Mutations in an antibody Fv modelled against a Weissella helix-turn-helix protein

The starting design was an antibody Fv of 224 residues, seated against a largely helical surface of a DNA-binding helix-turn-helix protein from Weissella. Nothing was tested in an assay: all structures and all effects on binding were predicted by a model.

The target sequence, possibly one domain of the protein, was: MQLGEKITKLRQKMRMNQGEFARLIHVHQSTVSRYERNHIRPDTDTLLILSSLAEVSIHEFLSNRGE

The starting design was: VH: DVQLKQSGPGLVQPSQSLSITCTVSGFSPIYYQDHWVRQSPGKGLEWLGVIYSRGTTYYNAAFISRLTISKDNSKSQVFFKMNSLQANDTGIYYCGRGDLIYAIDYWGQGTSVTVSS VL: DIQMTQTTSSLSASLGDRVTISCRASQDIYNVVNWYQQKPDGTVKLLIYYANKLQSGVPSRFSGSGSGTDYSLTISNLEQEDIATYFCQQYYTNQATFGGGTKLEIK

A model of the two together, with the target as the first chain:
Amino acid sequence: MQLGEKITKLRQKMRMNQGEFARLIHVHQSTVSRYERNHIRPDTDTLLILSSLAEVSIHEFLSNRGE
Amino acid sequence: DVQLKQSGPGLVQPSQSLSITCTVSGFSPIYYQDHWVRQSPGKGLEWLGVIYSRGTTYYNAAFISRLTISKDNSKSQVFFKMNSLQANDTGIYYCGRGDLIYAIDYWGQGTSVTVSS
Amino acid sequence: DIQMTQTTSSLSASLGDRVTISCRASQDIYNVVNWYQQKPDGTVKLLIYYANKLQSGVPSRFSGSGSGTDYSLTISNLEQEDIATYFCQQYYTNQATFGGGTKLEIK
Repeated sequence: MQLGEKITKLRQKMRMNQGEFARLIHVHQSTVSRYERNHIRPDTDTLLILSSLAEVSIHEFLSNRGE
Repeated sequence: DVQLKQSGPGLVQPSQSLSITCTVSGFSPIYYQDHWVRQSPGKGLEWLGVIYSRGTTYYNAAFISRLTISKDNSKSQVFFKMNSLQANDTGIYYCGRGDLIYAIDYWGQGTSVTVSS
Repeated sequence: DIQMTQTTSSLSASLGDRVTISCRASQDIYNVVNWYQQKPDGTVKLLIYYANKLQSGVPSRFSGSGSGTDYSLTISNLEQEDIATYFCQQYYTNQATFGGGTKLEIK
């Protein structure tokens, strides 16, 4: 599973639209859209926030399914 | 200002259980973690486990068979229970707050635990 | 599990010195490493997170560096209050592990 897809699933699990999620992780809504489409990669601080919200280690959050 | 206050008995008989309550107060982020770390006499810090805001837990593999971490978010309390204590479990037990950056930024005062023979 | 090794268990230095404390991971941890100070009274305080980011309220004479498996904490202009034991810790995996600690004494 690519990183953008993981971010989409996390946001949907939290029942948030992209605007609400963007405010939570301190970025613009368009940035969330670009993350979810794999157009840009989140910086390290954002990856730490995302993995913590997902309640997994950063290693697990970044790993592909079926390693 | 964030504070973590620990309560629980300091003297434990062999084969009995240790229970410590960590009460968190002050401002906290929307999501946080609660870690447990111990320090044996003359030794370094040993990570025991973590509970995340929504109740997800991870344990040090060496302790998973006898360790339970749980929480009551409405009371801002985290509960640590470890069964079957032996003499080598003597040490200081800390709770600590993990924030979104994966670091333990606030530590409790520690609970000194002695397992008598 | 990822082992964190601090090969120097104790270190002695003079006031005003620059000291460097090393930590080595048994595998790449992608900078997910934190540094803690434990004072003689047992109080523990976060100094550095994510290898090189300074925690709020920590003096700028503390700094972190490294990548891959090798990481360091540097204390410049050593002060009396820096007498403590220093621990590294990785949180890259769900088994957060600590180094063995380095006790700093001032001559």

Binder residues carry the prefix H: for the heavy chain or L: for the light chain, and target residues carry none. Numbering runs sequentially along each chain rather than by an antibody scheme.

CDR-H2 gathered around E55, in a target loop, using H:Y52, H:R54, H:T56 and H:Y58. In CDR-H1, H:Y31 lay against M14 and L53, and H:Q33 hydrogen-bonded to S52. CDR-H3 placed H:L100 on I49 and H:Y102 across L48, S51, S52 and S57. In the light chain, L:Y50 rested on T44, L:K53 formed a salt bridge with D45, and L:V32 and L:Y92 met I58, with L:Y92 also bonding backbone to backbone with H59. Each step was made on the current lead, the best design up to that point, and compared with it.

The first step combined H:G55->A and H:Y58->R in CDR-H2 with H:L100->N in CDR-H3, and ranked far worse. The glycine had only grazed E55, whereas the tyrosine had hydrogen-bonded to its backbone and the leucine had covered I49. The variant could not be placed on the target with confidence. A polar amide is a poor partner for isoleucine, but the damage could not be assigned to any single mutation.

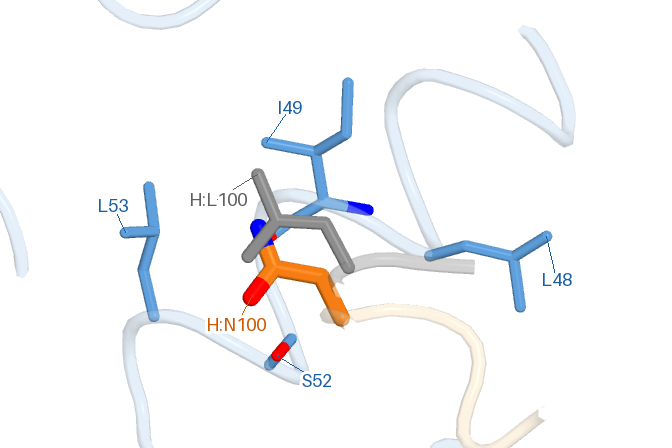
H:L100->N laid onto the earlier pose, with the old side chain gray, the new one orange and target residues L48, I49, S52 and L53 blue. Throughout, dashed lines are the polar contacts of just the one model drawn; the text goes by what most predictions agree on, which may be fewer bonds.

The second step, L:T93->Q in CDR-L3, came out far behind in the prediction. The threonine had made only marginal contact with S57 and H59, yet the longer glutamine left the complex without a reliable arrangement. Such light contacts did not explain so large a loss.

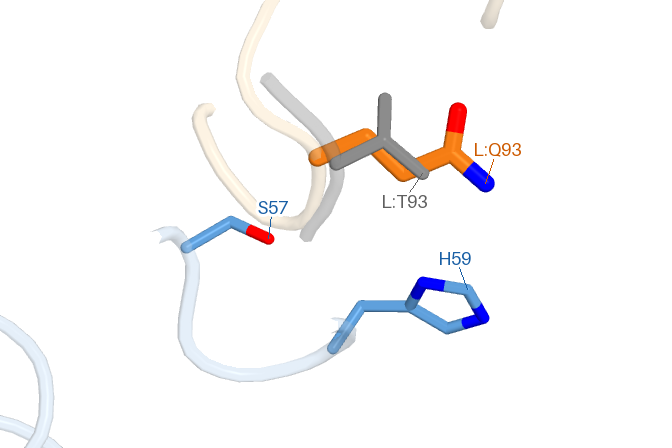
L:T93->Q beside target residues S57 and H59.

The third step joined H:Y52->K in CDR-H2 to H:L100->S and H:I101->L in CDR-H3, and the variant was much less likely to bind, by the model. H:Y52 had pressed against E55 and H:L100 against I49, while H:I101 had scarcely reached L48. No dependable pose emerged. Lysine might have complemented the glutamate's charge, but giving up two packing side chains may have cost more, although the effects were not separated.

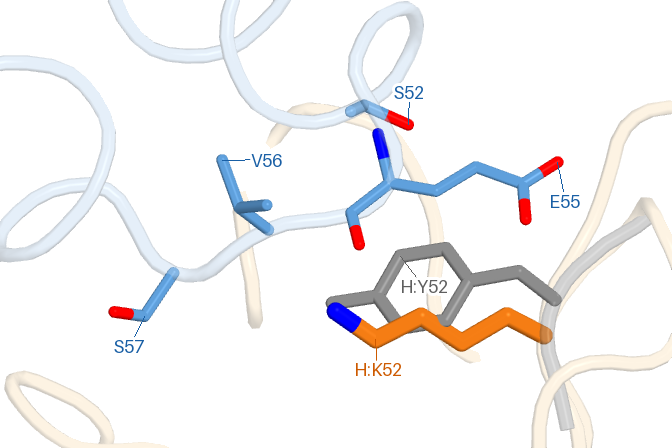
H:Y52->K with target residues S52, E55, V56 and S57.

H:S53->R, in CDR-H2, was the fourth step and ranked about level with the current lead, which was kept. Serine and arginine alike only brushed E55. The added positive charge formed no salt bridge, suggesting that mere nearness to an acidic residue was not enough.

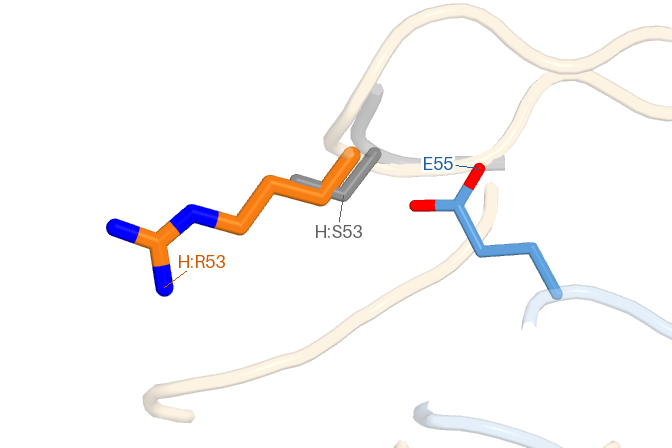
H:S53->R near target residue E55.

In the fifth step, H:T56->R in the same loop was expected to hurt. Threonine had both packed against E55 and hydrogen-bonded to it, and arginine preserved only the packing. H:S53 picked up a hydrogen bond to E55, but this apparently did not make up for a short, well-placed hydroxyl at H:56.

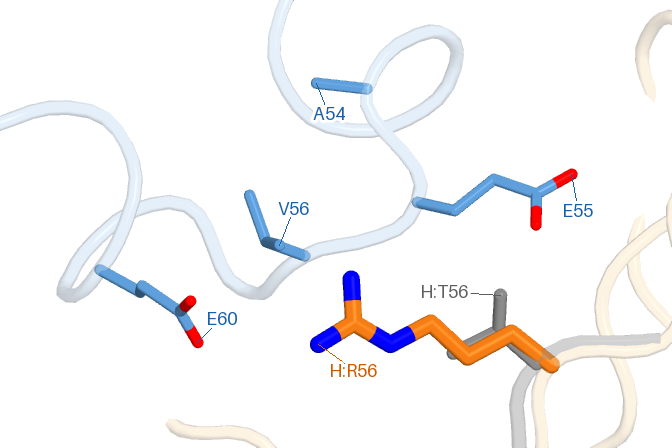
H:T56->R with target residues A54, E55, V56 and E60.

The sixth step, H:T56->Y, was far inferior by the score. The threonine's hold on E55 gave way to a complex that could not be modelled confidently. Tyrosine also has a hydroxyl, but carries it at the end of a rigid ring. Taken with the arginine result, this suggested that long side chains fitted the position poorly.

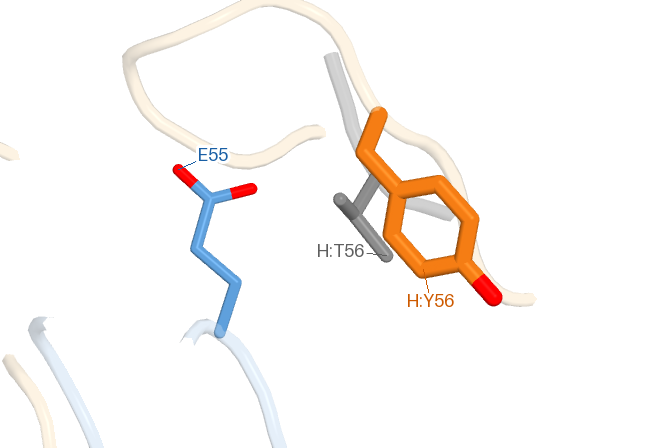
H:T56->Y laid onto the earlier pose, beside target residue E55.

With the seventh step, H:Y58->N in CDR-H2, the design ranked far worse. The tyrosine had reached the backbone of E55 with a hydrogen bond, and the variant found no convincing placement. Asparagine can donate such a bond too, but was probably too short to span the same distance.

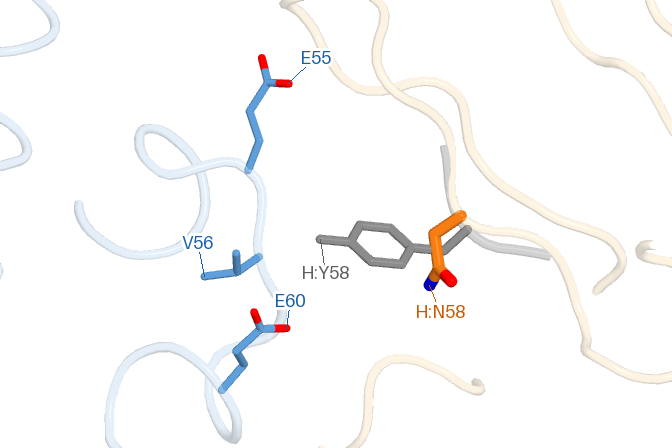
H:Y58->N laid onto the earlier pose, with target residues E55, V56 and E60.

The eighth step, H:R54->M in CDR-H2, came out roughly even in the prediction and was not adopted. Methionine gave up the arginine's salt bridge with E55 and its hydrogen bond to the L53 backbone. It still lay against E55 and bonded to it through its own backbone. The position therefore seemed to contribute more through its main chain and a long, flexible side chain than through charge.

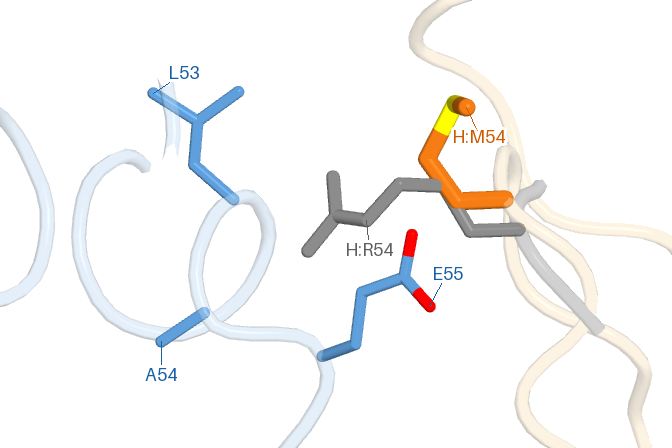
H:R54->M beside target residues L53, A54 and E55.

H:R54->P, the ninth step, was expected to hurt severely. No trustworthy pose remained to show any of the arginine's contacts with L53 and E55. Unlike methionine, proline has no backbone amide hydrogen and restricts the shape of a loop, so it may have broken the main-chain bond to E55 or distorted CDR-H2.

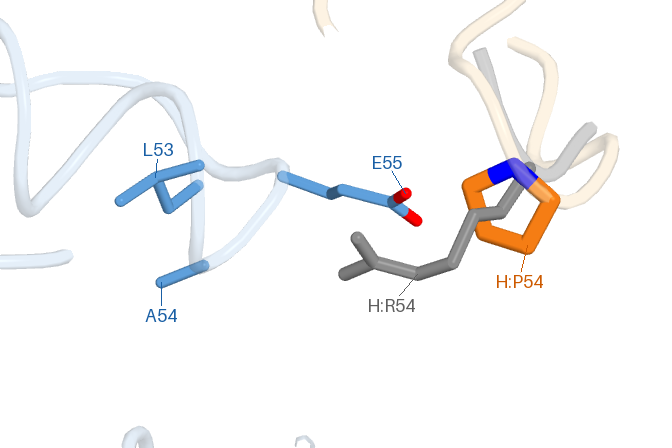
H:R54->P with target residues L53, A54 and E55.

The tenth step made H:Y102->D in CDR-H3 and ranked worse. Besides its broad packing, the tyrosine had hydrogen-bonded to the S51 side chain and the backbones of S51, S52 and V56. Aspartate offered only a hydrogen bond to S52. Elsewhere H:L100 gained contact with L53, and H:R54 came close to the like-charged K13. The short acid probably left too much of this surface uncovered.

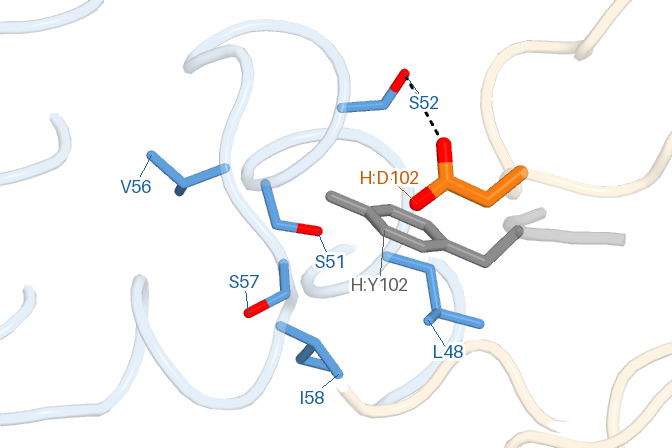
H:Y102->D among target residues L48, S51, S52, V56, S57 and I58.

After the eleventh step, H:Y58->F, the design was far less likely to bind, by the model. Phenylalanine kept the ring and removed only the hydroxyl, yet the pose became uncertain. This pointed to the hydroxyl, and its bond to the E55 backbone, as something the ring alone could not replace.

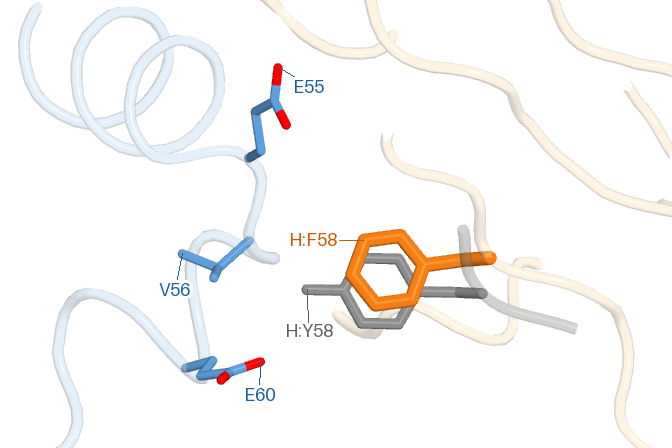
H:Y58->F near target residues E55, V56 and E60.

The twelfth step, H:Y58->D, fell far behind in the prediction. Again the bond to the E55 backbone was exchanged for an unreliable pose. A negative charge near E55 and E60 may have added repulsion, but the neutral replacements had also fared badly, so loss of the tyrosine hydroxyl was the simpler inference.

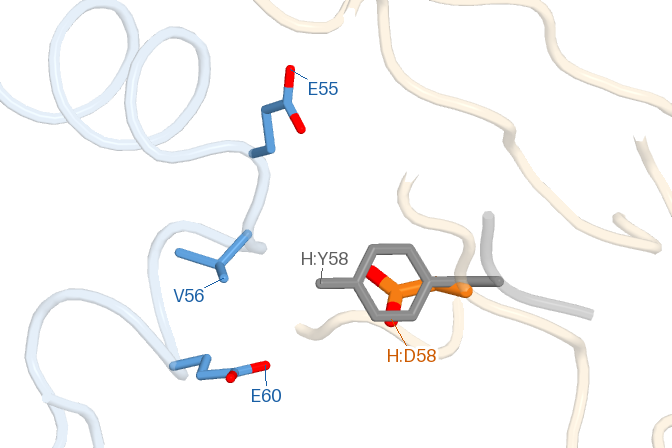
H:Y58->D with target residues E55, V56 and E60.

The thirteenth step brought together H:Y31->W in CDR-H1 and H:S53->E and H:R54->E in CDR-H2, and was markedly inferior by the score. It enlarged the ring that had rested on M14 and L53 and put two acids near E55, one replacing its salt-bridge partner. The model could not settle on a complex. Crowding and repulsion were both plausible causes, and neither was isolated.

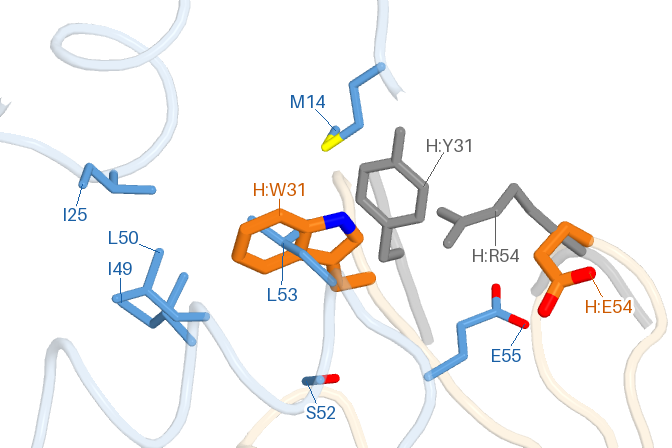
H:Y31->W and H:R54->E laid onto the earlier pose, with target residues including M14, L53 and E55.

The fourteenth step, L:Y91->R in CDR-L3, ranked better and replaced the starting design as the current lead. The tyrosine had hardly touched I58, and the arginine made no consistent target contact. The gains lay elsewhere: H:L100 formed a backbone hydrogen bond to S52 and packed against L53, and L:N94 hydrogen-bonded to E60, although L:V32 lost contact with I58. The benefit thus appeared indirect, perhaps arising from a shift in how the loops sat together.

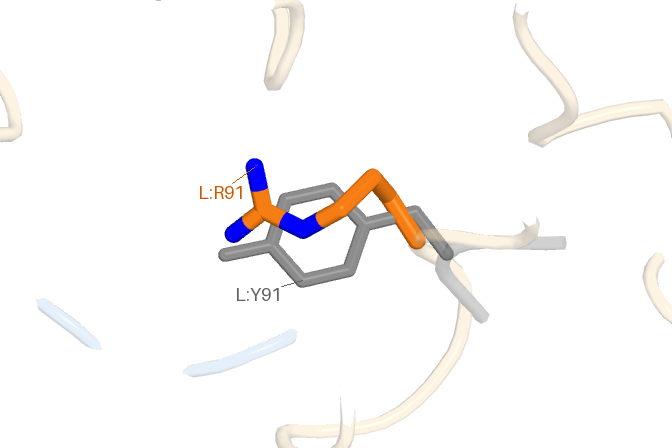
L:Y91->R, with no target residue close enough to be drawn.

In the fifteenth step, H:I101->L in CDR-H3 came out ahead in the prediction and was carried forward with L:R91. The isoleucine had lacked steady contact with the target, whereas leucine packed against L48 and I49. Moving the branch point one carbon outward probably suited this hydrophobic patch of helix. The same mutation had been part of the third step, on the earlier lead, showing that a poor combination can contain a mutation useful in another setting.

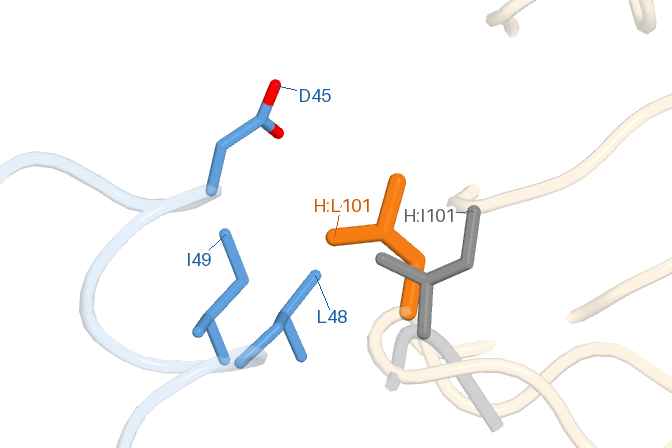
H:I101->L beside target residues D45, L48 and I49.

The sixteenth step combined H:Y31->D and H:Q33->L in CDR-H1 with H:Y58->V in CDR-H2, and ranked far worse. In the current lead, H:Y31 lay on M14, L24 and L53, H:Q33 only skimmed S52, and H:Y58 still bonded to the E55 backbone. The variant had no credible pose. An acid was ill suited to that nonpolar cluster, though earlier steps suggested that losing H:Y58 could have been enough by itself.

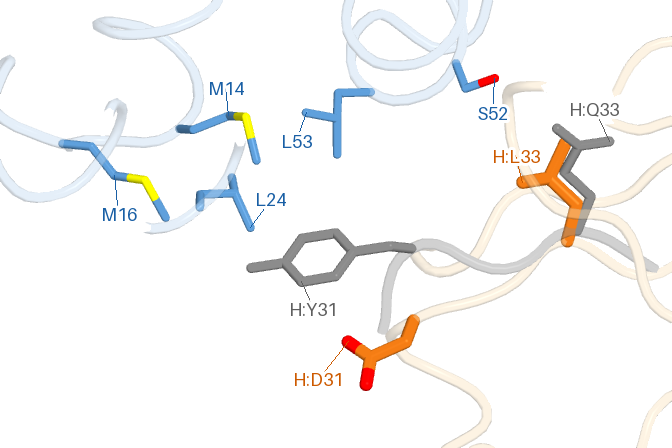
H:Y31->D and H:Q33->L laid onto the earlier pose, with target residues M14, M16, L24, S52 and L53.

The seventeenth step combined H:S53->F in CDR-H2, H:Y102->K in CDR-H3 and L:Y50->T in CDR-L2; it was superior by the score and became the current lead. Where serine had grazed E55, phenylalanine packed against L53. Lysine made fewer contacts than H:Y102 had, but kept the packing on L48 and S51 and the bond to the V56 backbone, presumably because it had the reach that aspartate lacked. Threonine stayed on T44 and exchanged contact with L48 for a hydrogen bond to D45. Meanwhile H:Q33 regained its bond to S52, L:N94 settled against S57, and H:L101 lost contact with L48. None of the three mutations could be credited alone.

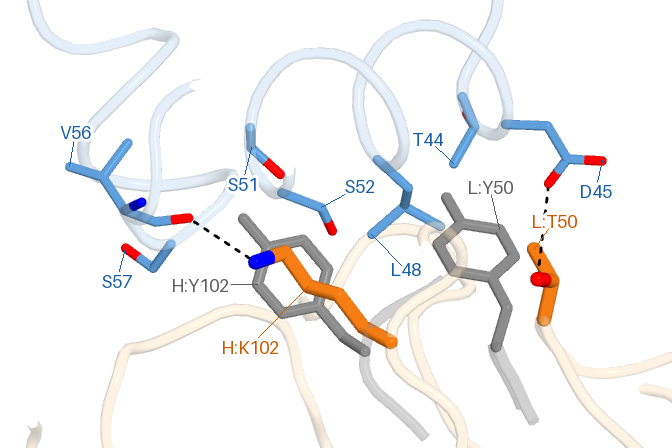
H:Y102->K and L:Y50->T with target residues including T44, D45, L48, S51 and V56.

This design was the best overall, carrying H:S53->F, H:I101->L, H:Y102->K, L:Y50->T and L:Y91->R. It ranked far better than the start, and its interface was predicted with confidence.

Its sequence was: VH: DVQLKQSGPGLVQPSQSLSITCTVSGFSPIYYQDHWVRQSPGKGLEWLGVIYFRGTTYYNAAFISRLTISKDNSKSQVFFKMNSLQANDTGIYYCGRGDLLKAIDYWGQGTSVTVSS VL: DIQMTQTTSSLSASLGDRVTISCRASQDIYNVVNWYQQKPDGTVKLLIYTANKLQSGVPSRFSGSGSGTDYSLTISNLEQEDIATYFCQQRYTNQATFGGGTKLEIK

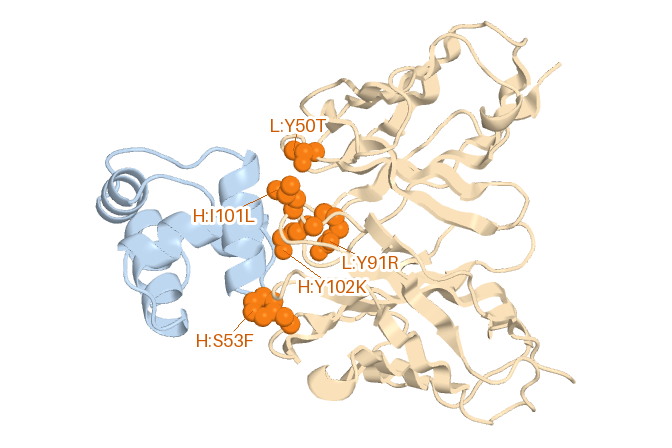
The whole final complex, with the target pale blue, the binder pale orange and the side chains that differ from the start as orange spheres.

Taken together, the predictions favored a binder that surrounded E55 with well-placed hydrogen bonds: from tyrosine at H:58, a short threonine at H:56, and the backbone at H:54, where arginine and methionine served about equally. H:Y52 supplied packing alongside them. The best design also covered the target's nonpolar patches, with an aromatic ring at H:31 on M14, L24 and L53, another at H:53 on L53, and leucines at H:100 and H:101 on I49, although only the benefit of H:L101 was isolated. At H:102 the predictions favored a side chain long enough to lie along L48 and S51 and donate a bond to the V56 backbone. Polar partners for S52 at H:33 and for D45 at L:50 and L:53, with L:Y92 on I58 and H59, rounded out the interface, and arginine at L:91 seemed to support it indirectly. The predictions argued against replacing H:Y58, and against bulk at H:56, proline at H:54, aspartate at H:102 and glutamine at L:93. They gave no reward for simply adding positive charge around E55.